Biochemist: A tyrosine on one of the target's helices lies against the binder's sheet, meeting both polar and nonpolar side chains. That target is a glycan binding protein Y3-like domain-containing protein from Mycena, and the design is a 90-residue minibinder.

Target sequence: MFQNLISLLTVAVLATMANAEGCYNGGNTNASPCYYQFSEDFCSDVVYGTRSECHVLDSKTRCDFSVTGPSGNPAYSDCVYAMAQLNYFCSETGGLKTVNGYQYKLDPNDGGSC

Starting binder: SAKKKELTKEEVKEILEEMKKMPVFYKGKEIEFDADKLIEFLSKIDDLEAVFMFTEDGSAFLYLFFHENGKPRAIVFRFNPDGTVEQIEQ

Structure prediction before any mutation:
Amino acid sequence: MFQNLISLLTVAVLATMANAEGCYNGGNTNASPCYYQFSEDFCSDVVYGTRSECHVLDSKTRCDFSVTGPSGNPAYSDCVYAMAQLNYFCSETGGLKTVNGYQYKLDPNDGGSC
Amino acid sequence: SAKKKELTKEEVKEILEEMKKMPVFYKGKEIEFDADKLIEFLSKIDDLEAVFMFTEDGSAFLYLFFHENGKPRAIVFRFNPDGTVEQIEQ
């Protein structure tokens, strides 16, 4: 099953994509677990121009999310797009992405408590 | 580090065809995933940016980025090591 997908894709090592739209620097914490586990729930709760959420990933890591922008409601689909872009481009660190006037944060941080 | 590969439309079609054999979930519930409908929809998209990303935990992501009526959109699937697929968002 998963082997079929691997066989369909040639092994291509793209150069590590650095700094697509404001990736954070450094860190040993991959953003993908934060993205996979919490981003849809964060985007589903987007009803304000600005808000933040923190989620505990495990004993060593927390996931910090935010949307910052003008008054009004950020669009759900924009949030989903932003978080997917952040996980793709900034998978090793998280980062910041602006979509339609709102800035989205996906931020894996040390410290397993909020 | 994650390994990333940009995909052609043909490679996307092949992956979606393989997904017909796999249980697909959205928000923890198995869904009826219509791969042919998605393949047909994507065949009409001029600005599709499709990327496959392998993560170190043995999972993978398929990202489909495009615009619909001028608005940015993403469809994302996570392929789990256990052979299930999760649609992360719609």

How do the two fit together?

Structural biologist: All the structures and outcomes here are computed, not measured, so real binding may differ. Your tyrosine is target Y88, touched by binder K4, V51, Y63 and F65. The binder's sheet also covers target Y81, Y35 and Y36, while a loop carrying Y26 and K27 reaches target E40. Each variant is compared with the reference, the best design so far, beginning with this one.

Biochemist: What does K4->V do, in the binder's first strand?

Structural biologist: It makes the design far less likely to bind, by the model. The lysine lies against target Y88 and hydrogen bonds to its backbone, whereas with valine the binder cannot be placed reliably. A short, branched side chain offers neither the reach nor the hydrogen bond donor, which probably explains the loss. K4 stays.

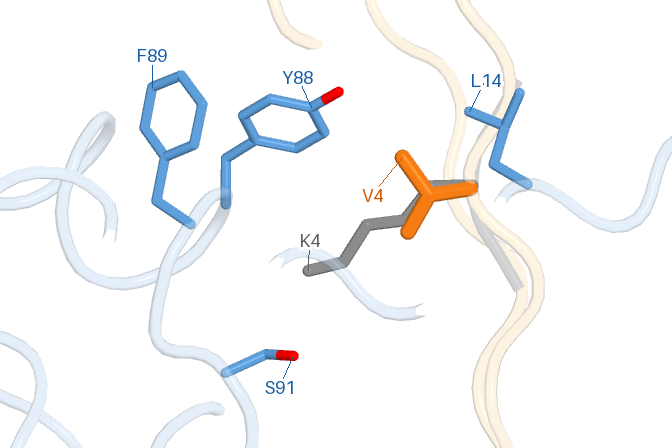
K4->V laid onto the reference pose near target L14, Y88, F89 and S91, with the old side chain gray, the new one orange and target residues blue. Dashes in these pictures mark polar contacts in a single prediction; the discussion ignores those that don't recur across predictions.

Biochemist: And K71->E, in the fourth strand?

Structural biologist: By the model, this variant is far more likely to bind. The lysine has no consistent partner, while the glutamate hydrogen bonds to target N100, despite sitting near the like charge of target D78. Elsewhere, binder K4 gains a hydrogen bond to target S91, and binder K5 leaves target L9. The benefit could come from adding glutamate or from removing lysine. This becomes the reference.

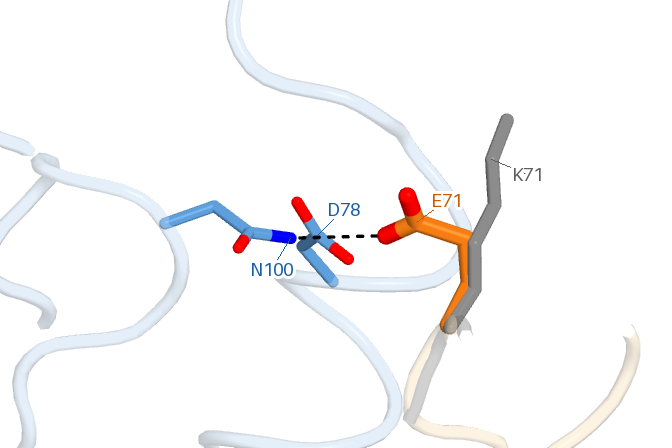
K71->E with target D78 and N100.

Biochemist: How about E18->Q, in the first helix?

Structural biologist: The predicted chance of binding is about the same. In the reference, the glutamate only grazes target N4, and glutamine finds no lasting contact. That charge seems to matter little, and the reference keeps E18.

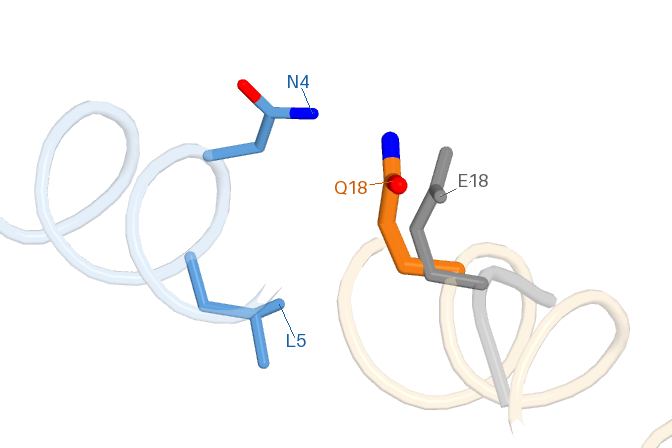
E18->Q with target N4 and L5.

Biochemist: What happens with Y26->E, in the loop after that helix?

Structural biologist: Binding becomes less likely, according to the model. The tyrosine rests against target E40 and hydrogen bonds to it, but glutamate holds on to nothing. Binder K27 also loses its salt bridge with target D41, and binder Q90 its backbone hydrogen bond to target Y76. An acid is presumably unwelcome beside this acidic patch, so Y26 remains.

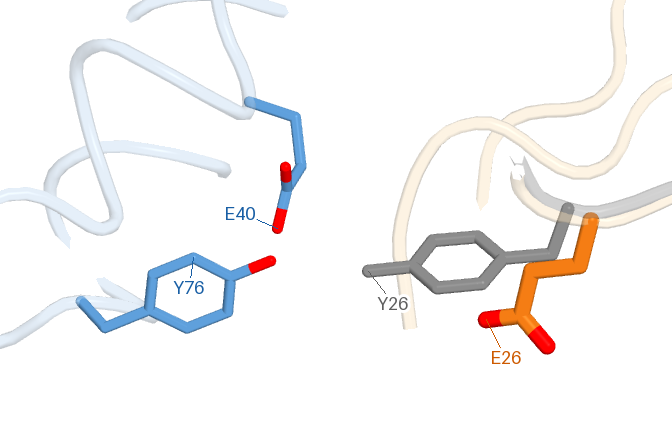
Y26->E with target E40 and Y76.

Biochemist: How does V51->W fare, in the second strand?

Structural biologist: The model finds it far less likely to bind. Valine sits against target Y88, while the tryptophan variant has no dependable arrangement from which to read contacts. The fused rings may be hard to accommodate there, though that is an inference. The mutation is dropped.

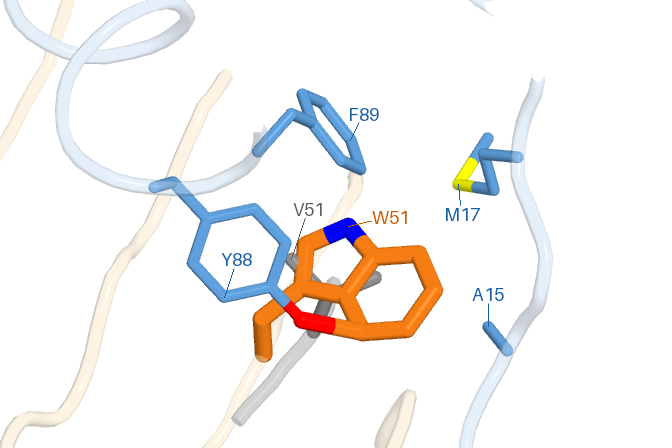
V51->W with target A15, M17, Y88 and F89.

Biochemist: And A2->L, near the binder's amino terminus?

Structural biologist: That one is less likely to bind, by the model. Alanine just brushes target L14, S91 and E92, and leucine settles against S91. Elsewhere, though, binder Y26 and K27 lose their hold on target E40 and D41, and binder E89 comes near the like charge of E40. The larger side chain may shift the binder, but the local contacts don't explain the result. Alanine stays.

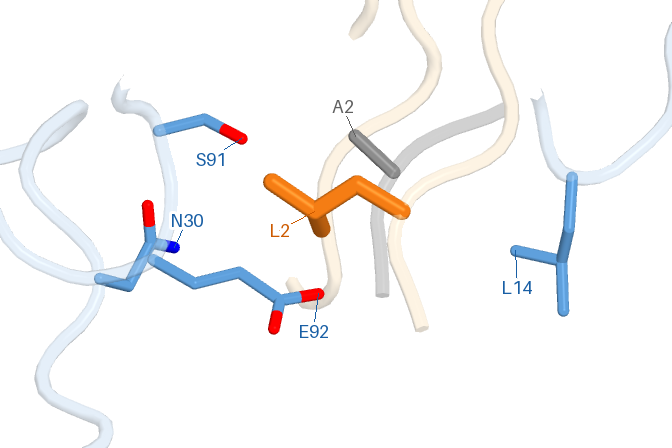
A2->L with target L14, N30, S91 and E92.

Biochemist: What about the loop mutation K27->L?

Structural biologist: It lowers the modelled likelihood of binding. Lysine forms salt bridges with target E40 and D41, whereas leucine hardly reaches E40. Binder Y26 stops packing against E40 too, and binder Q90 loses its bond to target Y76. New contacts, from binder F54 to target I6 and binder E89 to target Y35, apparently fail to compensate. A positive charge seems to suit this patch, and K27 is kept.

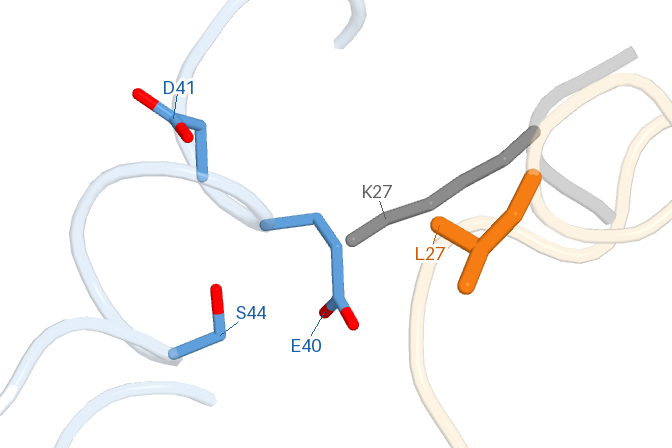
K27->L with target E40, D41 and S44.

Biochemist: What does R78->W give, in the fourth strand?

Structural biologist: A design that is less likely to bind, in the model's view. Either side chain lies against target Y36. Binder K21 and F54 pick up target M1 and I6, respectively, while binder Y26 and K27 let go of target E40 and D41. The ring finds no new partner and may disturb the fit, so arginine stays.

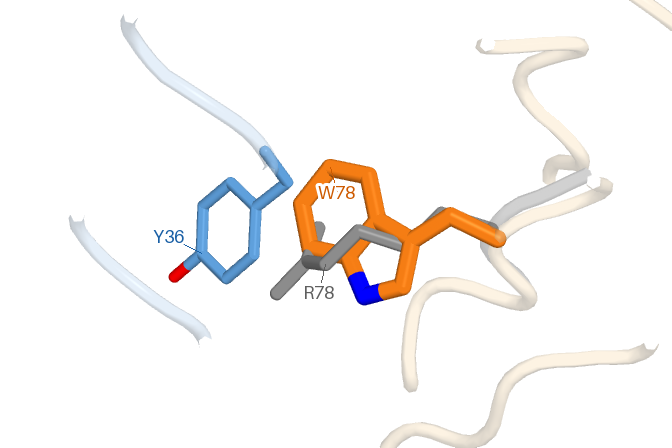
R78->W with target Y36.

Biochemist: And V51->Y, back in the second strand?

Structural biologist: This variant is more likely to bind, by the model, and becomes the reference. Where valine touches only target Y88, tyrosine spans Y88 and F89, plausibly burying more aromatic surface. Given the tryptophan result, shape seems to matter more than bulk alone.

Binder Y26 and K27 lose contacts with target E40 and D41 here as well, and binder E89 approaches E40. Those changes can therefore accompany a gain, which cautions against blaming them alone for A2->L or R78->W.

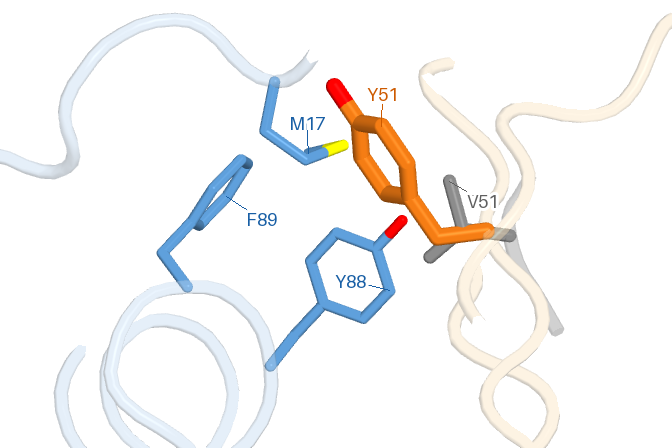
V51->Y with target M17, Y88 and F89.

Biochemist: Further along that strand, what follows from T55->E?

Structural biologist: Binding is predicted to be far less likely. Threonine only skims target S32, yet with glutamate the model cannot settle on a convincing complex. There may be no room for a longer, charged side chain, although so light a contact doesn't establish the cause. T55 is retained.

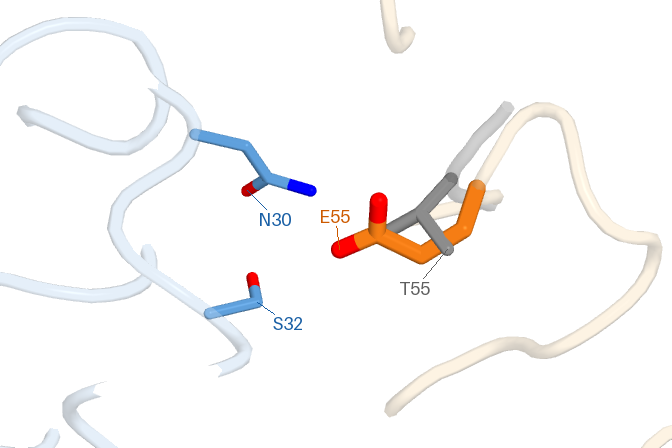
T55->E laid onto the reference pose, with target N30 and S32.

Biochemist: How about P72->E, in the fourth strand?

Structural biologist: It too is far less likely to bind, by the model. Both residues lie against target Y81, and the only contact lost is between binder Y63 and target A84, which hardly explains so large a drop. Proline may hold the backbone in a useful shape, or a charge may sit poorly against the ring. The reference keeps P72.

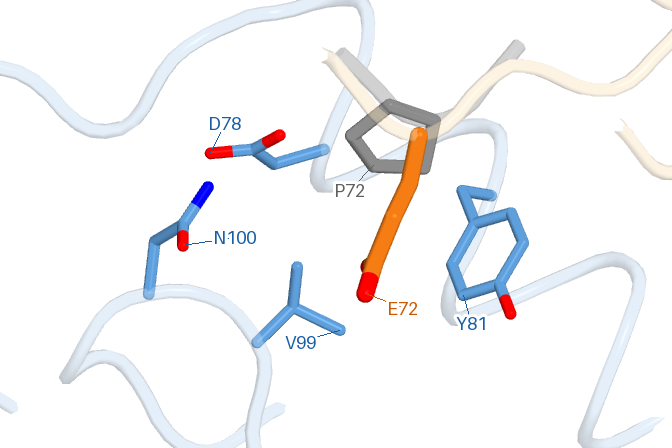
P72->E with target D78, Y81, V99 and N100.

Biochemist: And A60->M, in the third strand?

Structural biologist: The model rates it about as likely to bind as the reference. Alanine has no stable contact there, while methionine reaches target F2. Binder A2 adds a backbone hydrogen bond to target E92, and binder K3 and K27 lean on target A12 and E40, respectively. Extra contacts need not improve a design, and the mutation is not carried forward.

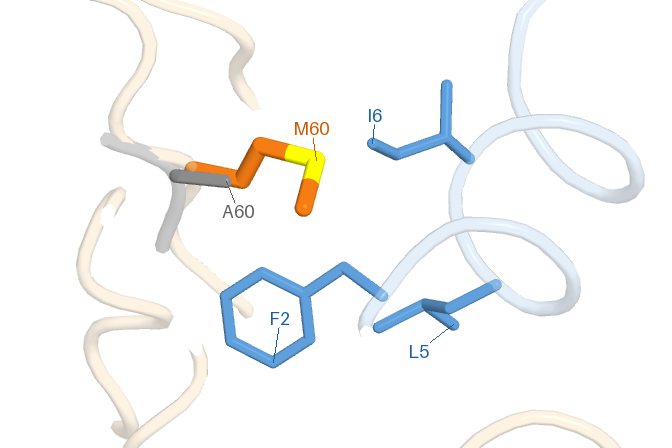
A60->M with target F2, L5 and I6.

Biochemist: Next door, what does F61->W do?

Structural biologist: It leaves the computed chance of binding essentially unchanged. Phenylalanine covers target S32 and Y35, while tryptophan covers Y35 and Y36, and binder Y63 slips off target A84. It looks like an even trade between aromatic rings, so F61 stays.

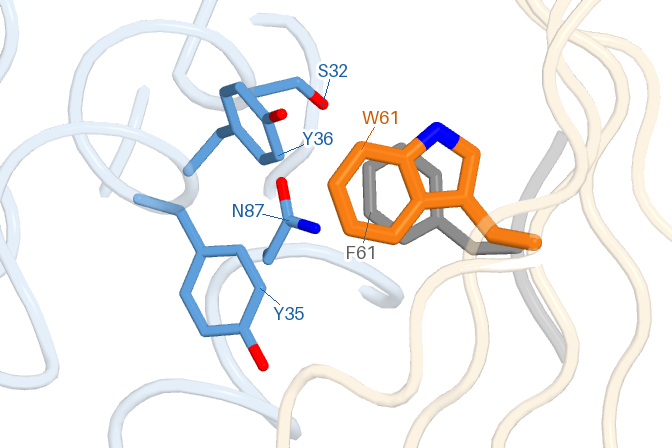
F61->W with target S32, Y35, Y36 and N87.

Biochemist: What about E89->H, near the binder's carboxyl terminus?

Structural biologist: By the model, that makes binding more likely. Glutamate touches target V80 but sits near the like charge of target E40. Histidine keeps V80, fits against target Y35, S39 and E40, and hydrogen bonds to Y35 and E40. Binder Y26 also regains E40, and binder K27 its salt bridge with target D41. Replacing a repelling acid with a hydrogen bond donor probably lets this region close up. This is the new reference.

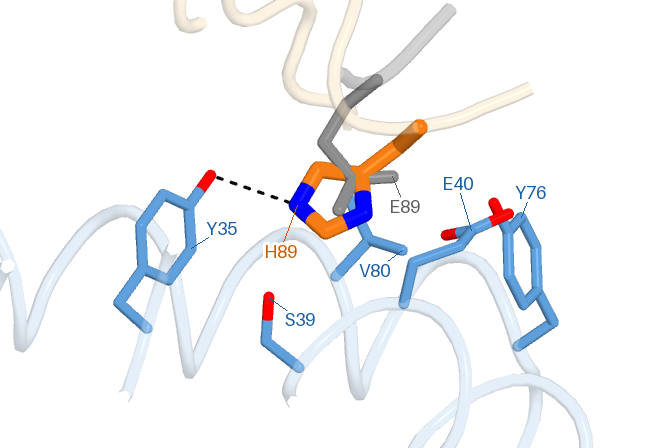
E89->H with target Y35, S39, E40, Y76 and V80.

Biochemist: Returning to the fourth strand, how does E71->V compare?

Structural biologist: It is about equally likely to bind, by the model. Valine gives up the hydrogen bond to target N100, removes the like charge near target D78 and only brushes target S77. Either those effects cancel or the bond contributes little. E71 stays.

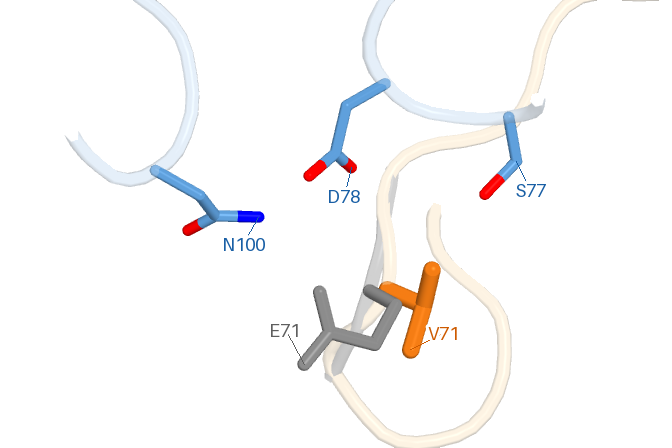
E71->V with target S77, D78 and N100.

Biochemist: And H67->R, in the third strand?

Structural biologist: The predicted likelihood of binding holds steady. Neither histidine nor arginine keeps in touch with the target, so the added charge presumably has nothing to act on. The reference is unchanged.

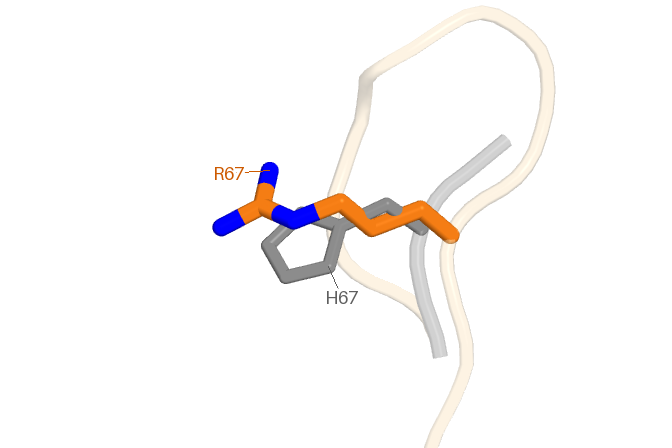
H67->R, with no target residue near enough to be drawn.

Biochemist: What does E71->L give?

Structural biologist: A variant about as likely to bind as the reference, the model says, so E71 remains. Leucine loses the bond to target N100, carries no charge to oppose target D78 and finds no regular partner. Since glutamate, valine and leucine fare alike, the large gain from K71->E may owe more to removing lysine, though the contacts don't show why.

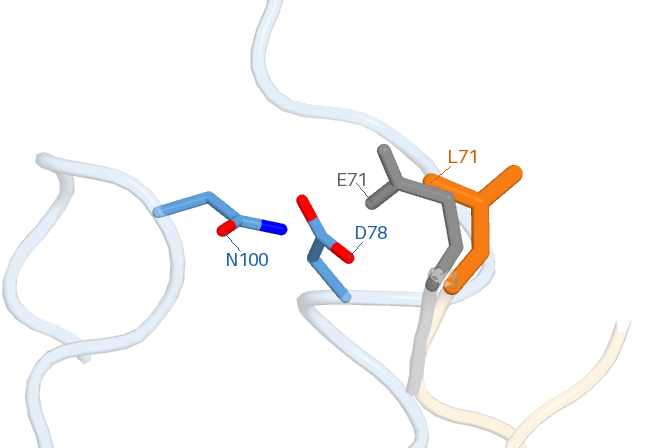
E71->L with target D78 and N100.

Biochemist: How does Y63->W fare, in the third strand?

Structural biologist: It is less likely to bind, by the model. Tyrosine nestles against target A84 and Y88 and hydrogen bonds to target N87. Tryptophan touches the same residues without making that bond, which suggests that the tyrosine's hydroxyl matters. Y63 is kept.

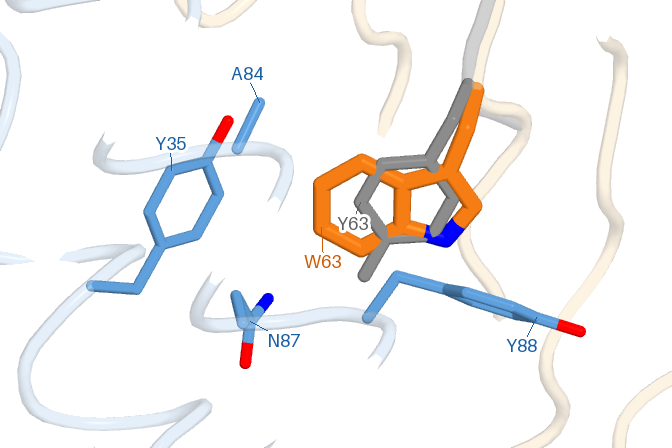
Y63->W with target Y35, A84, N87 and Y88.

Biochemist: Which design comes out best overall?

Structural biologist: The one carrying V51->Y/K71->E/E89->H, which the model finds far more likely to bind than the starting binder.

Its sequence is: SAKKKELTKEEVKEILEEMKKMPVFYKGKEIEFDADKLIEFLSKIDDLEAYFMFTEDGSAFLYLFFHENGEPRAIVFRFNPDGTVEQIHQ

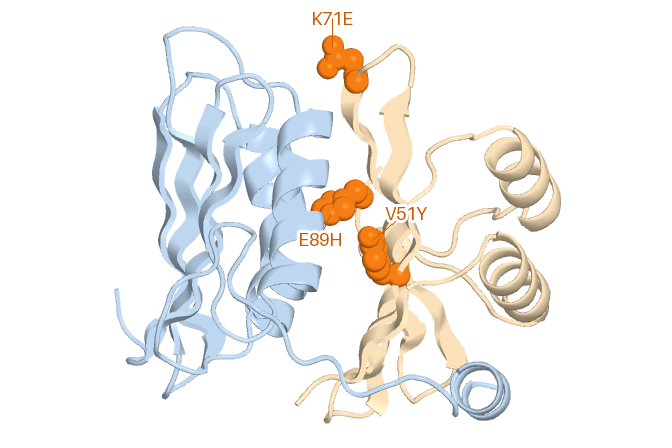
The whole final complex, with the target pale blue, the binder pale orange and the side chains that differ from the start as orange spheres.

Biochemist: So what does this target want from a binder?

Structural biologist: The predictions favor a sheet that covers the target's aromatic residues and supplies well-placed hydrogen bonds. Around target Y88, that means a long donor like binder K4, a tyrosine at binder position 51 that also reaches target F89, and binder Y63 bonded to target N87. Against target Y81 they favor binder P72, supported by F65 and A74, which no variant tests. Near target Y35 and Y36, binder position 61 accepts phenylalanine or tryptophan, while position 78 does better with arginine than tryptophan.

For the acidic patch at target E40 and D41, they favor donors and positive charge, as in binder Y26, K27 and H89. They disfavor glutamate at binder positions 26, 55, 72 and 89, tryptophan at 51 and 63, leucine at 2 and 27, valine at 4 and lysine at 71. Binder positions 18, 60 and 67 tolerate the mutations tried, with no predicted gain.